Engineer: What is the target?

Analyst: It is the UPF0292 protein LAKADJCE_00316 from Methanosarcinales, or possibly one domain of it. The site spans a helix, the following loop and the start of another helix.

Engineer: The design is an 86-residue minibinder.

Target sequence: MDKEKRLERVKELIKELGVSSLDGAVVVVEGRRDEHTLRKLGITGRIVFATYDPVFSFSEKLSQMNSEIIILTDWDRAGEKLAKKLMQHLLSFGVVPNMRFHRLLSSLVRKDIKDVEGLDSYIGRLQYNIQLSANRQYRKNYTFQ

Starting binder: HASLGVTEEDKEILRKMPLSEVTKLAMAAYKLGEKLPPEEDIEIIKEILEILRELAEVHGDQYDELIAFYEEELKEKEEELAEAKQ

Structure prediction before any mutation:
Amino acid sequence: MDKEKRLERVKELIKELGVSSLDGAVVVVEGRRDEHTLRKLGITGRIVFATYDPVFSFSEKLSQMNSEIIILTDWDRAGEKLAKKLMQHLLSFGVVPNMRFHRLLSSLVRKDIKDVEGLDSYIGRLQYNIQLSANRQYRKNYTFQ
Amino acid sequence: HASLGVTEEDKEILRKMPLSEVTKLAMAAYKLGEKLPPEEDIEIIKEILEILRELAEVHGDQYDELIAFYEEELKEKEEELAEAKQ
Repeated sequence: MDKEKRLERVKELIKELGVSSLDGAVVVVEGRRDEHTLRKLGITGRIVFATYDPVFSFSEKLSQMNSEIIILTDWDRAGEKLAKKLMQHLLSFGVVPNMRFHRLLSSLVRKDIKDVEGLDSYIGRLQYNIQLSANRQYRKNYTFQ
Repeated sequence: HASLGVTEEDKEILRKMPLSEVTKLAMAAYKLGEKLPPEEDIEIIKEILEILRELAEVHGDQYDELIAFYEEELKEKEEELAEAKQ
């Protein structure tokens, strides 16, 4: 997938996340820096912080919200382990969380960033690299005419 | 071989249950399986997946995330078992 397609796909997913957030979905992130990044990217609905202690009580509270639960923990080992714990507890309460954004964003960005906090800067770097490639192509065309 | 003992009559009941109740039953079965030896644990997970896939044929994609969870668990446990036999 080229850089322009990847950028478009990442932006589309963030827009979809924003729609879900406006529709009342609760987005679960690891910390305040992740929230700050998502706010910068236009996510305006409810964001809650996952905690390891007490993960069971936190998951029970989530299950009682009658809202879609979107898990968006980091993509490193700790984040994946936390997502699995949250998933197991929520399933025990009869709630299937939405893992789609976590899975799809991971597939697009995990080679470059490990956490949600990194998304805004990643988008900026990708946009810059696309512009740099376009400028390089323009210079070649003029040089070889 | 370990088995959940799910009959065809039980499957008919499961087909009529809401997703939330099937979700709870599947996790309860998974936890019972974790108390068994690894080979039997794996067989329980395979049975859970067989049932969930049958339900998905009737109900569509609402089971996709649930199936994906147990598929990942199965893969991890099969890898652990293969390593233990090395």

How do they meet?

Analyst: All structures and binding effects here are computed, so experiments might show something different. Binder helices 2 and 4 cover a hydrophobic patch around the target's L91, flanked by the target's positively charged K84 and R103.

Engineer: What does K24L+M27K+Y30F+E65A do to the starting binder?

Analyst: It gives a large predicted loss, with no reliable placement on the target. In the starting design, K24 lies against the target's F93 and G94, M27 covers Q88, L91 and S92, and Y30 grazes Q88, while E65 forms a salt bridge with R103. Putting a charge beside L91 or removing that bridge could each be costly, but the edits are not separated.

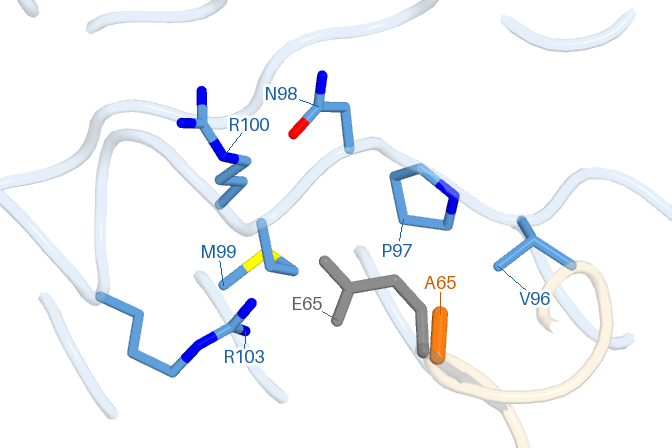
E65A, with the variant laid onto the earlier pose near target residues V96 to R100 and R103, showing the old side chain in gray, the new in orange and the target's in blue. Only one of the repeated predictions is pictured each time, with dashes for its possible hydrogen bonds; the discussion ignores those that don't recur across predictions.

Engineer: And L66W+Y70L+E73Y+E76N, all in helix 4?

Analyst: This is predicted to be strongly deleterious, again without a dependable pose. The binder's L66 rests on the target's L91, which Y70 just reaches, and E73 and E76 both pair with the target's K84. Tryptophan may crowd the patch, and K84 loses both acidic partners.

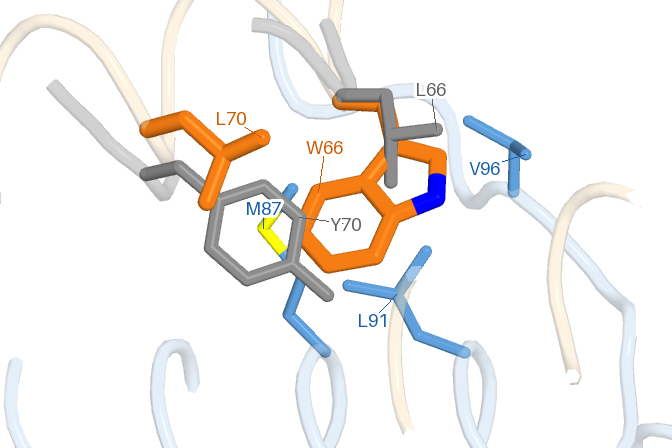
L66W and Y70L beside the target's M87, L91 and V96.

Engineer: How about T23I+M27Q+E65D+F69K?

Analyst: Predicted affinity is lower, and the binder docks differently. Originally T23 sits against the target's L91, G94 and V96, and F69 against M87, Q88 and L91. Now I23 meets the target's L41, Q27 brushes R39 and K40, and D65 and K69 find no lasting partner. Making two hydrophobic contacts polar may undermine the original site.

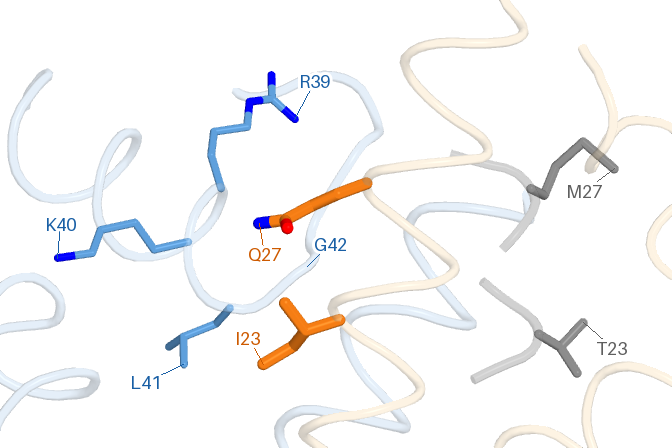
T23I and M27Q near the target's R39, K40, L41 and G42, with the old binder laid onto the new pose.

Engineer: What about A68I, in helix 4?

Analyst: It brings a large predicted gain. Alanine makes no lasting contact, whereas isoleucine reaches the target's R103. Arginine has a hydrocarbon stem beneath its charged tip, so a branched hydrophobic neighbor plausibly adds packing and steadies it for pairing with the binder's E65. This variant becomes the current lead.

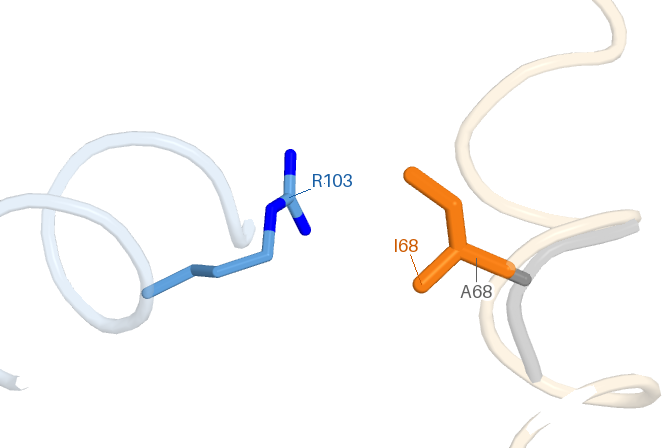
A68I beside the target's R103.

Engineer: On that background, what does T23W+M27N+E65Y+E76Q do?

Analyst: It is predicted to destabilize the complex severely, and no convincing pose emerges. In the current lead, E65 touches the target's V96 and M99, hydrogen-bonds to the backbone of M99 and R100, and pairs with R103. Tyrosine is unlikely to reproduce that network. However, the variant also adds bulk at 23, shortens M27 and neutralizes a partner of K84, so no single edit takes the blame.

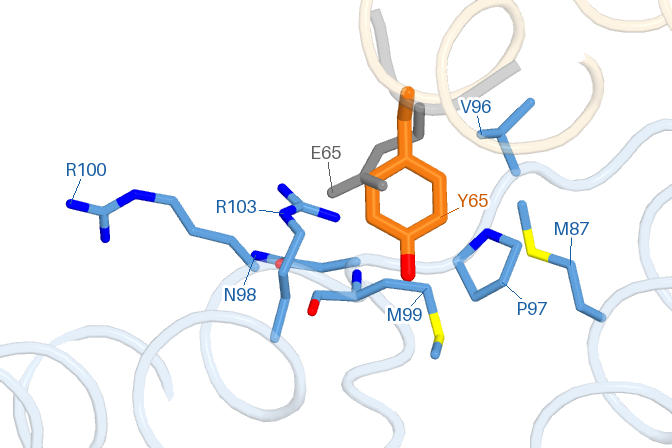
E65Y, with the variant laid onto the earlier pose, near the target's M87, V96 to R100 and R103.

Engineer: What comes of G33A+V58I+D61P+E78Q?

Analyst: The set is predicted to be beneficial. These positions, spread over binder helices 2 to 4, make no persistent target contact before or after, so contacts do not explain it. An effect on the binder's own fold is possible. All four edits join A68I in the current lead.

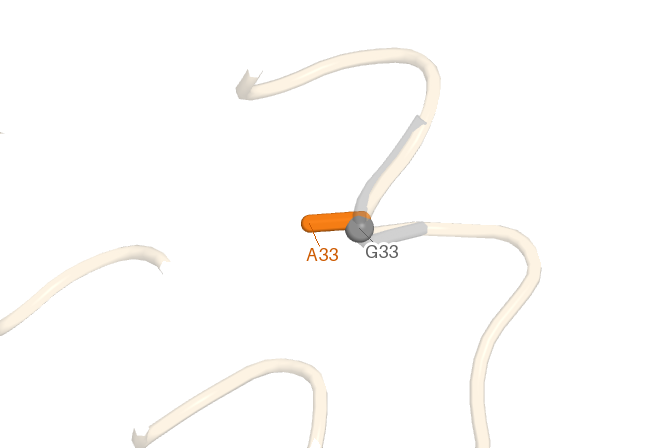
G33A, with no target residue close enough to draw.

Engineer: What does E65D do alone?

Analyst: It is predicted to impair binding. Aspartate keeps the salt bridge with the target's R103 but loses the packing on M99 and the hydrogen bonds to the M99 and R100 backbone. Being one carbon shorter, it probably cannot reach both the arginine and the backbone.

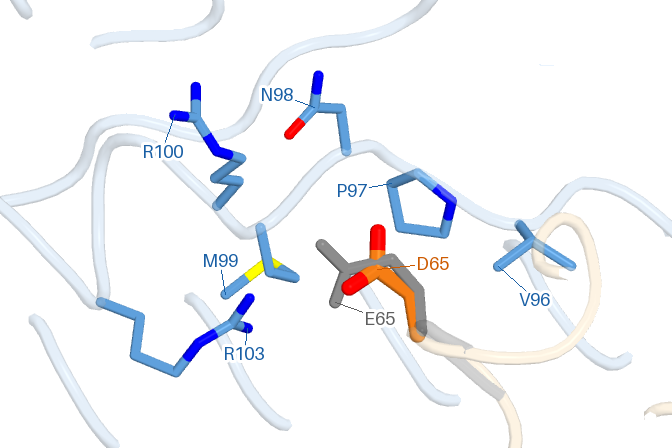
E65D beside the target's V96 to R100 and R103.

Engineer: And S20K, in helix 2?

Analyst: That is predicted to be neutral. Serine and lysine both lie against the target's G94, and the added length and charge find no new partner. S20 stays.

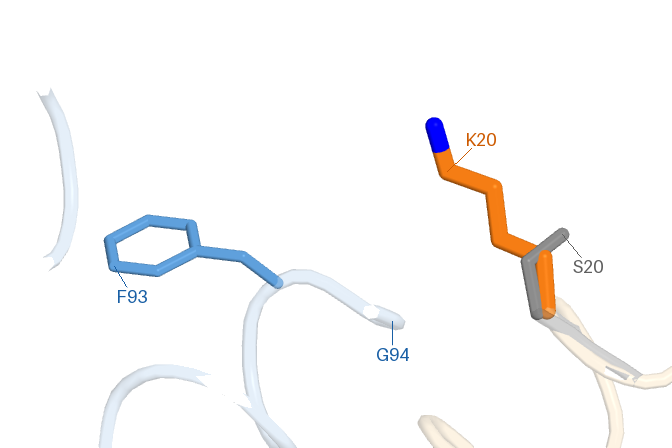
S20K beside the target's F93 and G94.

Engineer: How does I13K, in helix 1, fare?

Analyst: Predicted affinity is higher. Neither residue holds any contact with the target, so the interface offers no direct explanation. Lysine might suit this part of the binder better if it is exposed to water, but that is a guess. K13 is carried into the current lead.

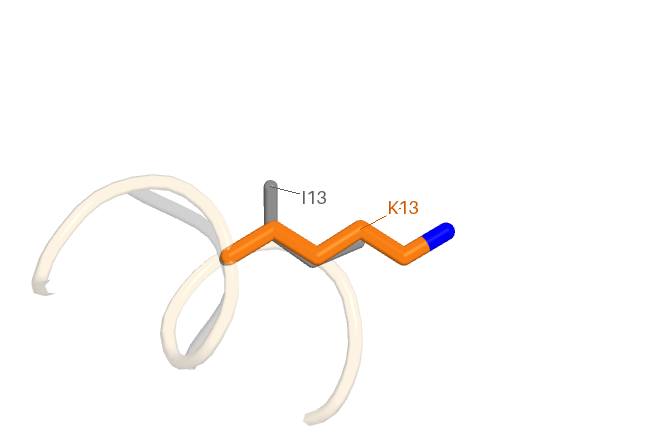
I13K, with no target residue near enough to show.

Engineer: What happens with F69L, in helix 4?

Analyst: It is a predicted loss. Leucine keeps the target's M87 and L91, gives up Q88, and picks up P97 and M99. Its neighbors shift too: the binder's E65 and L66 gain contact with V96, and E72 pairs with R103. Meanwhile L19 leaves V96, and E65 loses its M99 packing and its hydrogen bond to the R100 backbone. The broad aromatic ring seems to hold a better fit, which the new contacts do not replace.

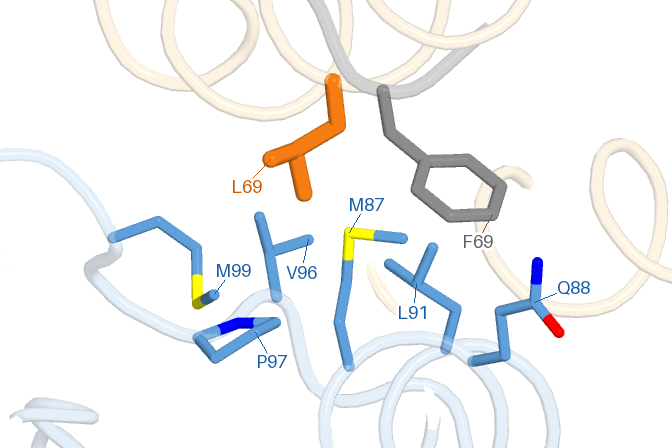
F69L among the target's M87, Q88, L91, V96, P97 and M99.

Engineer: And Y70P, next to it?

Analyst: It is predicted to be highly deleterious, leaving no trustworthy pose. Tyrosine only grazes the target's L91, so that contact alone is an unlikely cause. Proline lacks the backbone NH a helix needs and probably distorts helix 4, which carries much of the interface.

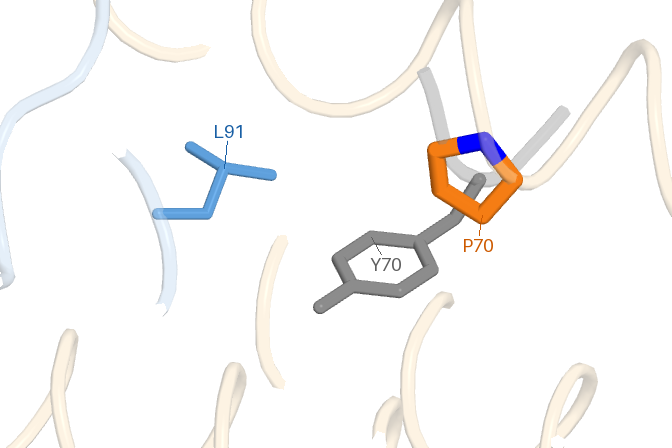
Y70P near the target's L91, with the variant laid onto the earlier pose.

Engineer: What about L19I, in helix 2?

Analyst: Predicted affinity is about the same. Leucine rests on the target's V96, while isoleucine only skims it, suggesting that a snug fit here matters little. The current lead keeps L19.

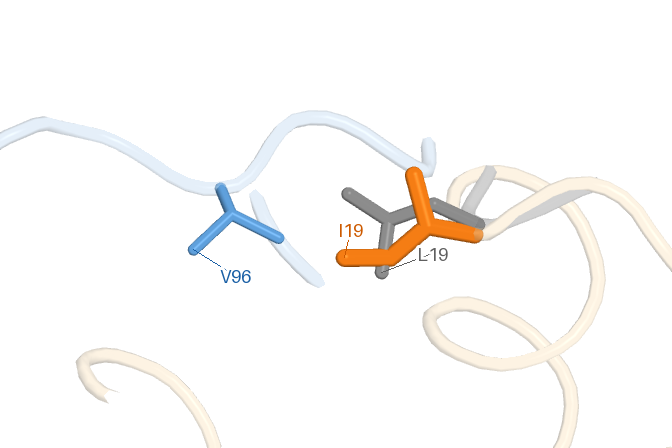
L19I beside the target's V96.

Engineer: What does E65Q do?

Analyst: It is predicted to destabilize the complex. Glutamine has glutamate's length but no charge. The salt bridge with the target's R103 and the backbone hydrogen bonds give way to faint contacts with M87, V96, P97, M99, R100 and R103. Together with E65D, this suggests the position needs both reach and negative charge.

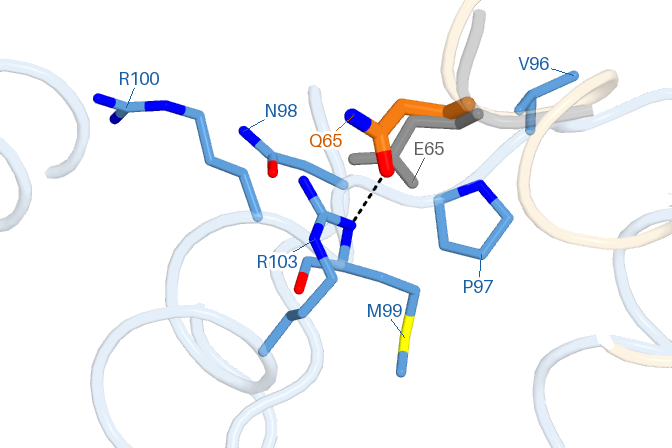
E65Q beside the target's V96 to R100 and R103.

Engineer: How about K24I, in helix 2?

Analyst: The edit is predicted to be neutral and is not kept. Isoleucine lies against the target's F93 and G94 just as lysine does. That contact probably uses lysine's hydrocarbon stem rather than its charge.

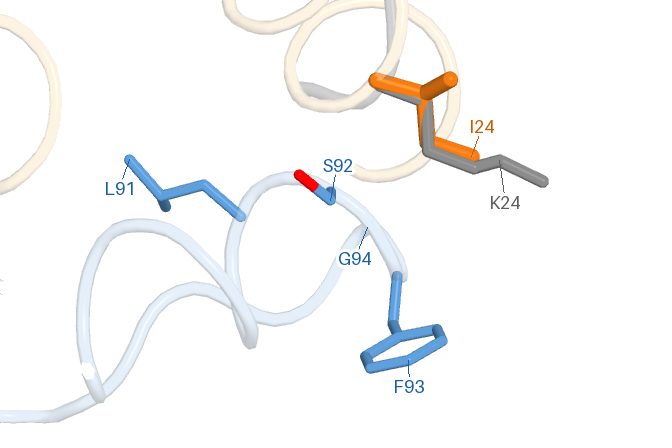
K24I beside the target's L91, S92, F93 and G94.

Engineer: And E73Y by itself?

Analyst: Predicted affinity is lower. The salt bridge with the target's K84 disappears, tyrosine settles on nothing in its place, and the binder's M27 loses contact with Q88. An acid appears to suit this edge better than an aromatic ring, even with E76 still present.

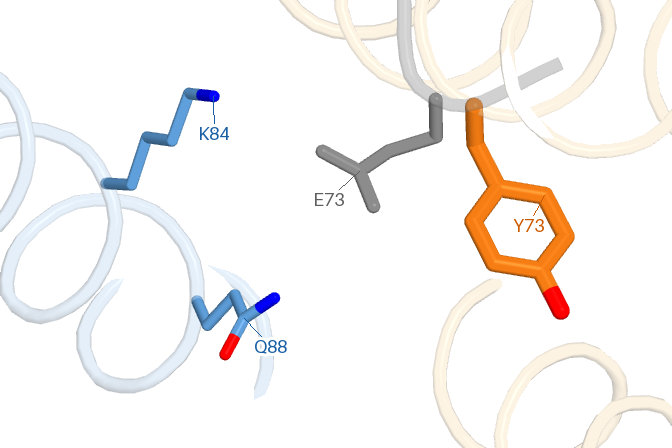
E73Y near the target's K84 and Q88.

Engineer: What if A33G restores the original glycine?

Analyst: The reversal is predicted to be neutral. Neither residue engages the target. This hints that the earlier gain from G33A+V58I+D61P+E78Q owes more to the other edits, though it cannot say which. A33 remains.

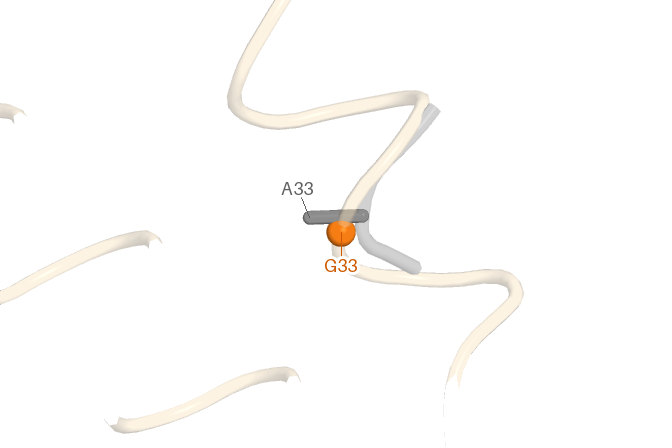
A33G, with no target residue within drawing range.

Engineer: And R15A, in helix 1?

Analyst: Predicted binding is essentially unchanged. Neither side chain has a steady partner on the target, so this charge looks dispensable. R15 stays.

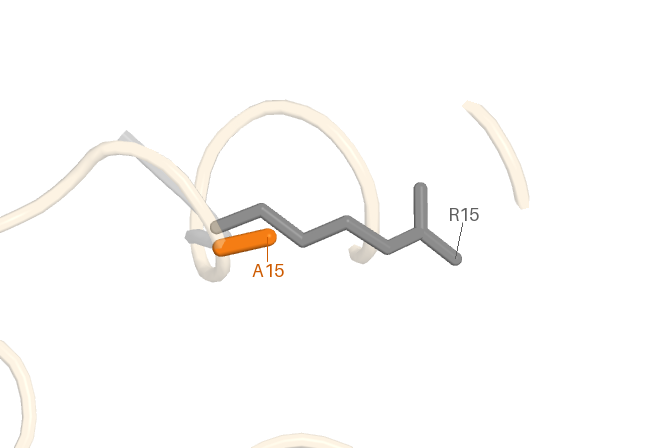
R15A, with no target residue close enough to appear.

Engineer: Which design is best overall?

Analyst: It is the one carrying I13K+G33A+V58I+D61P+A68I+E78Q, a large predicted gain over the start, with a confidently modelled interface.

Its sequence is: HASLGVTEEDKEKLRKMPLSEVTKLAMAAYKLAEKLPPEEDIEIIKEILEILRELAEIHGPQYDELIIFYEEELKEKQEELAEAKQ

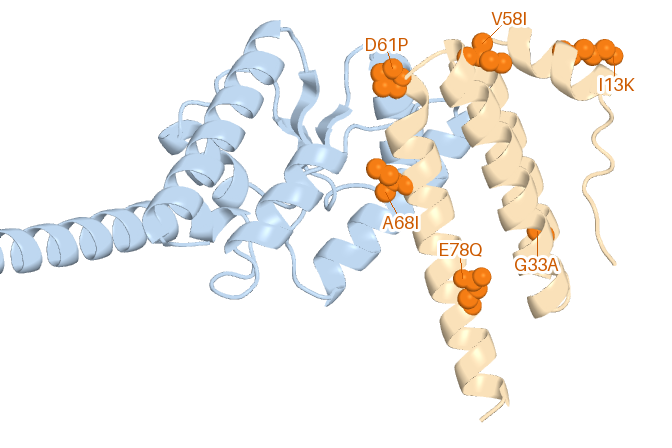
The whole final complex, with the target in pale blue, the binder in pale orange and side chains that differ from the start as orange spheres.

Engineer: So what does this target want from a binder?

Analyst: The predictions favor a hydrophobic center with acids on both sides. The binder's T23, M27, L66 and F69 surround the target's L91, with phenylalanine preferred to leucine at 69, although the other three change only in combinations. Glutamate at 65 ties the target's R103 to the M99 and R100 backbone. Isoleucine beats alanine at 68, although its contact with R103 is not a steady feature of the final model. Opposite, E73 and E76 pair with the target's K84, and K31 hydrogen-bonds to S92. Binder positions 19, 20 and 24 tolerate the substitutions tried, and edits outside the interface can help.

The predictions argue against shortening or neutralizing E65, trading E73 for tyrosine, putting proline in the middle of helix 4, and replacing several interface residues at once with polar or bulky ones.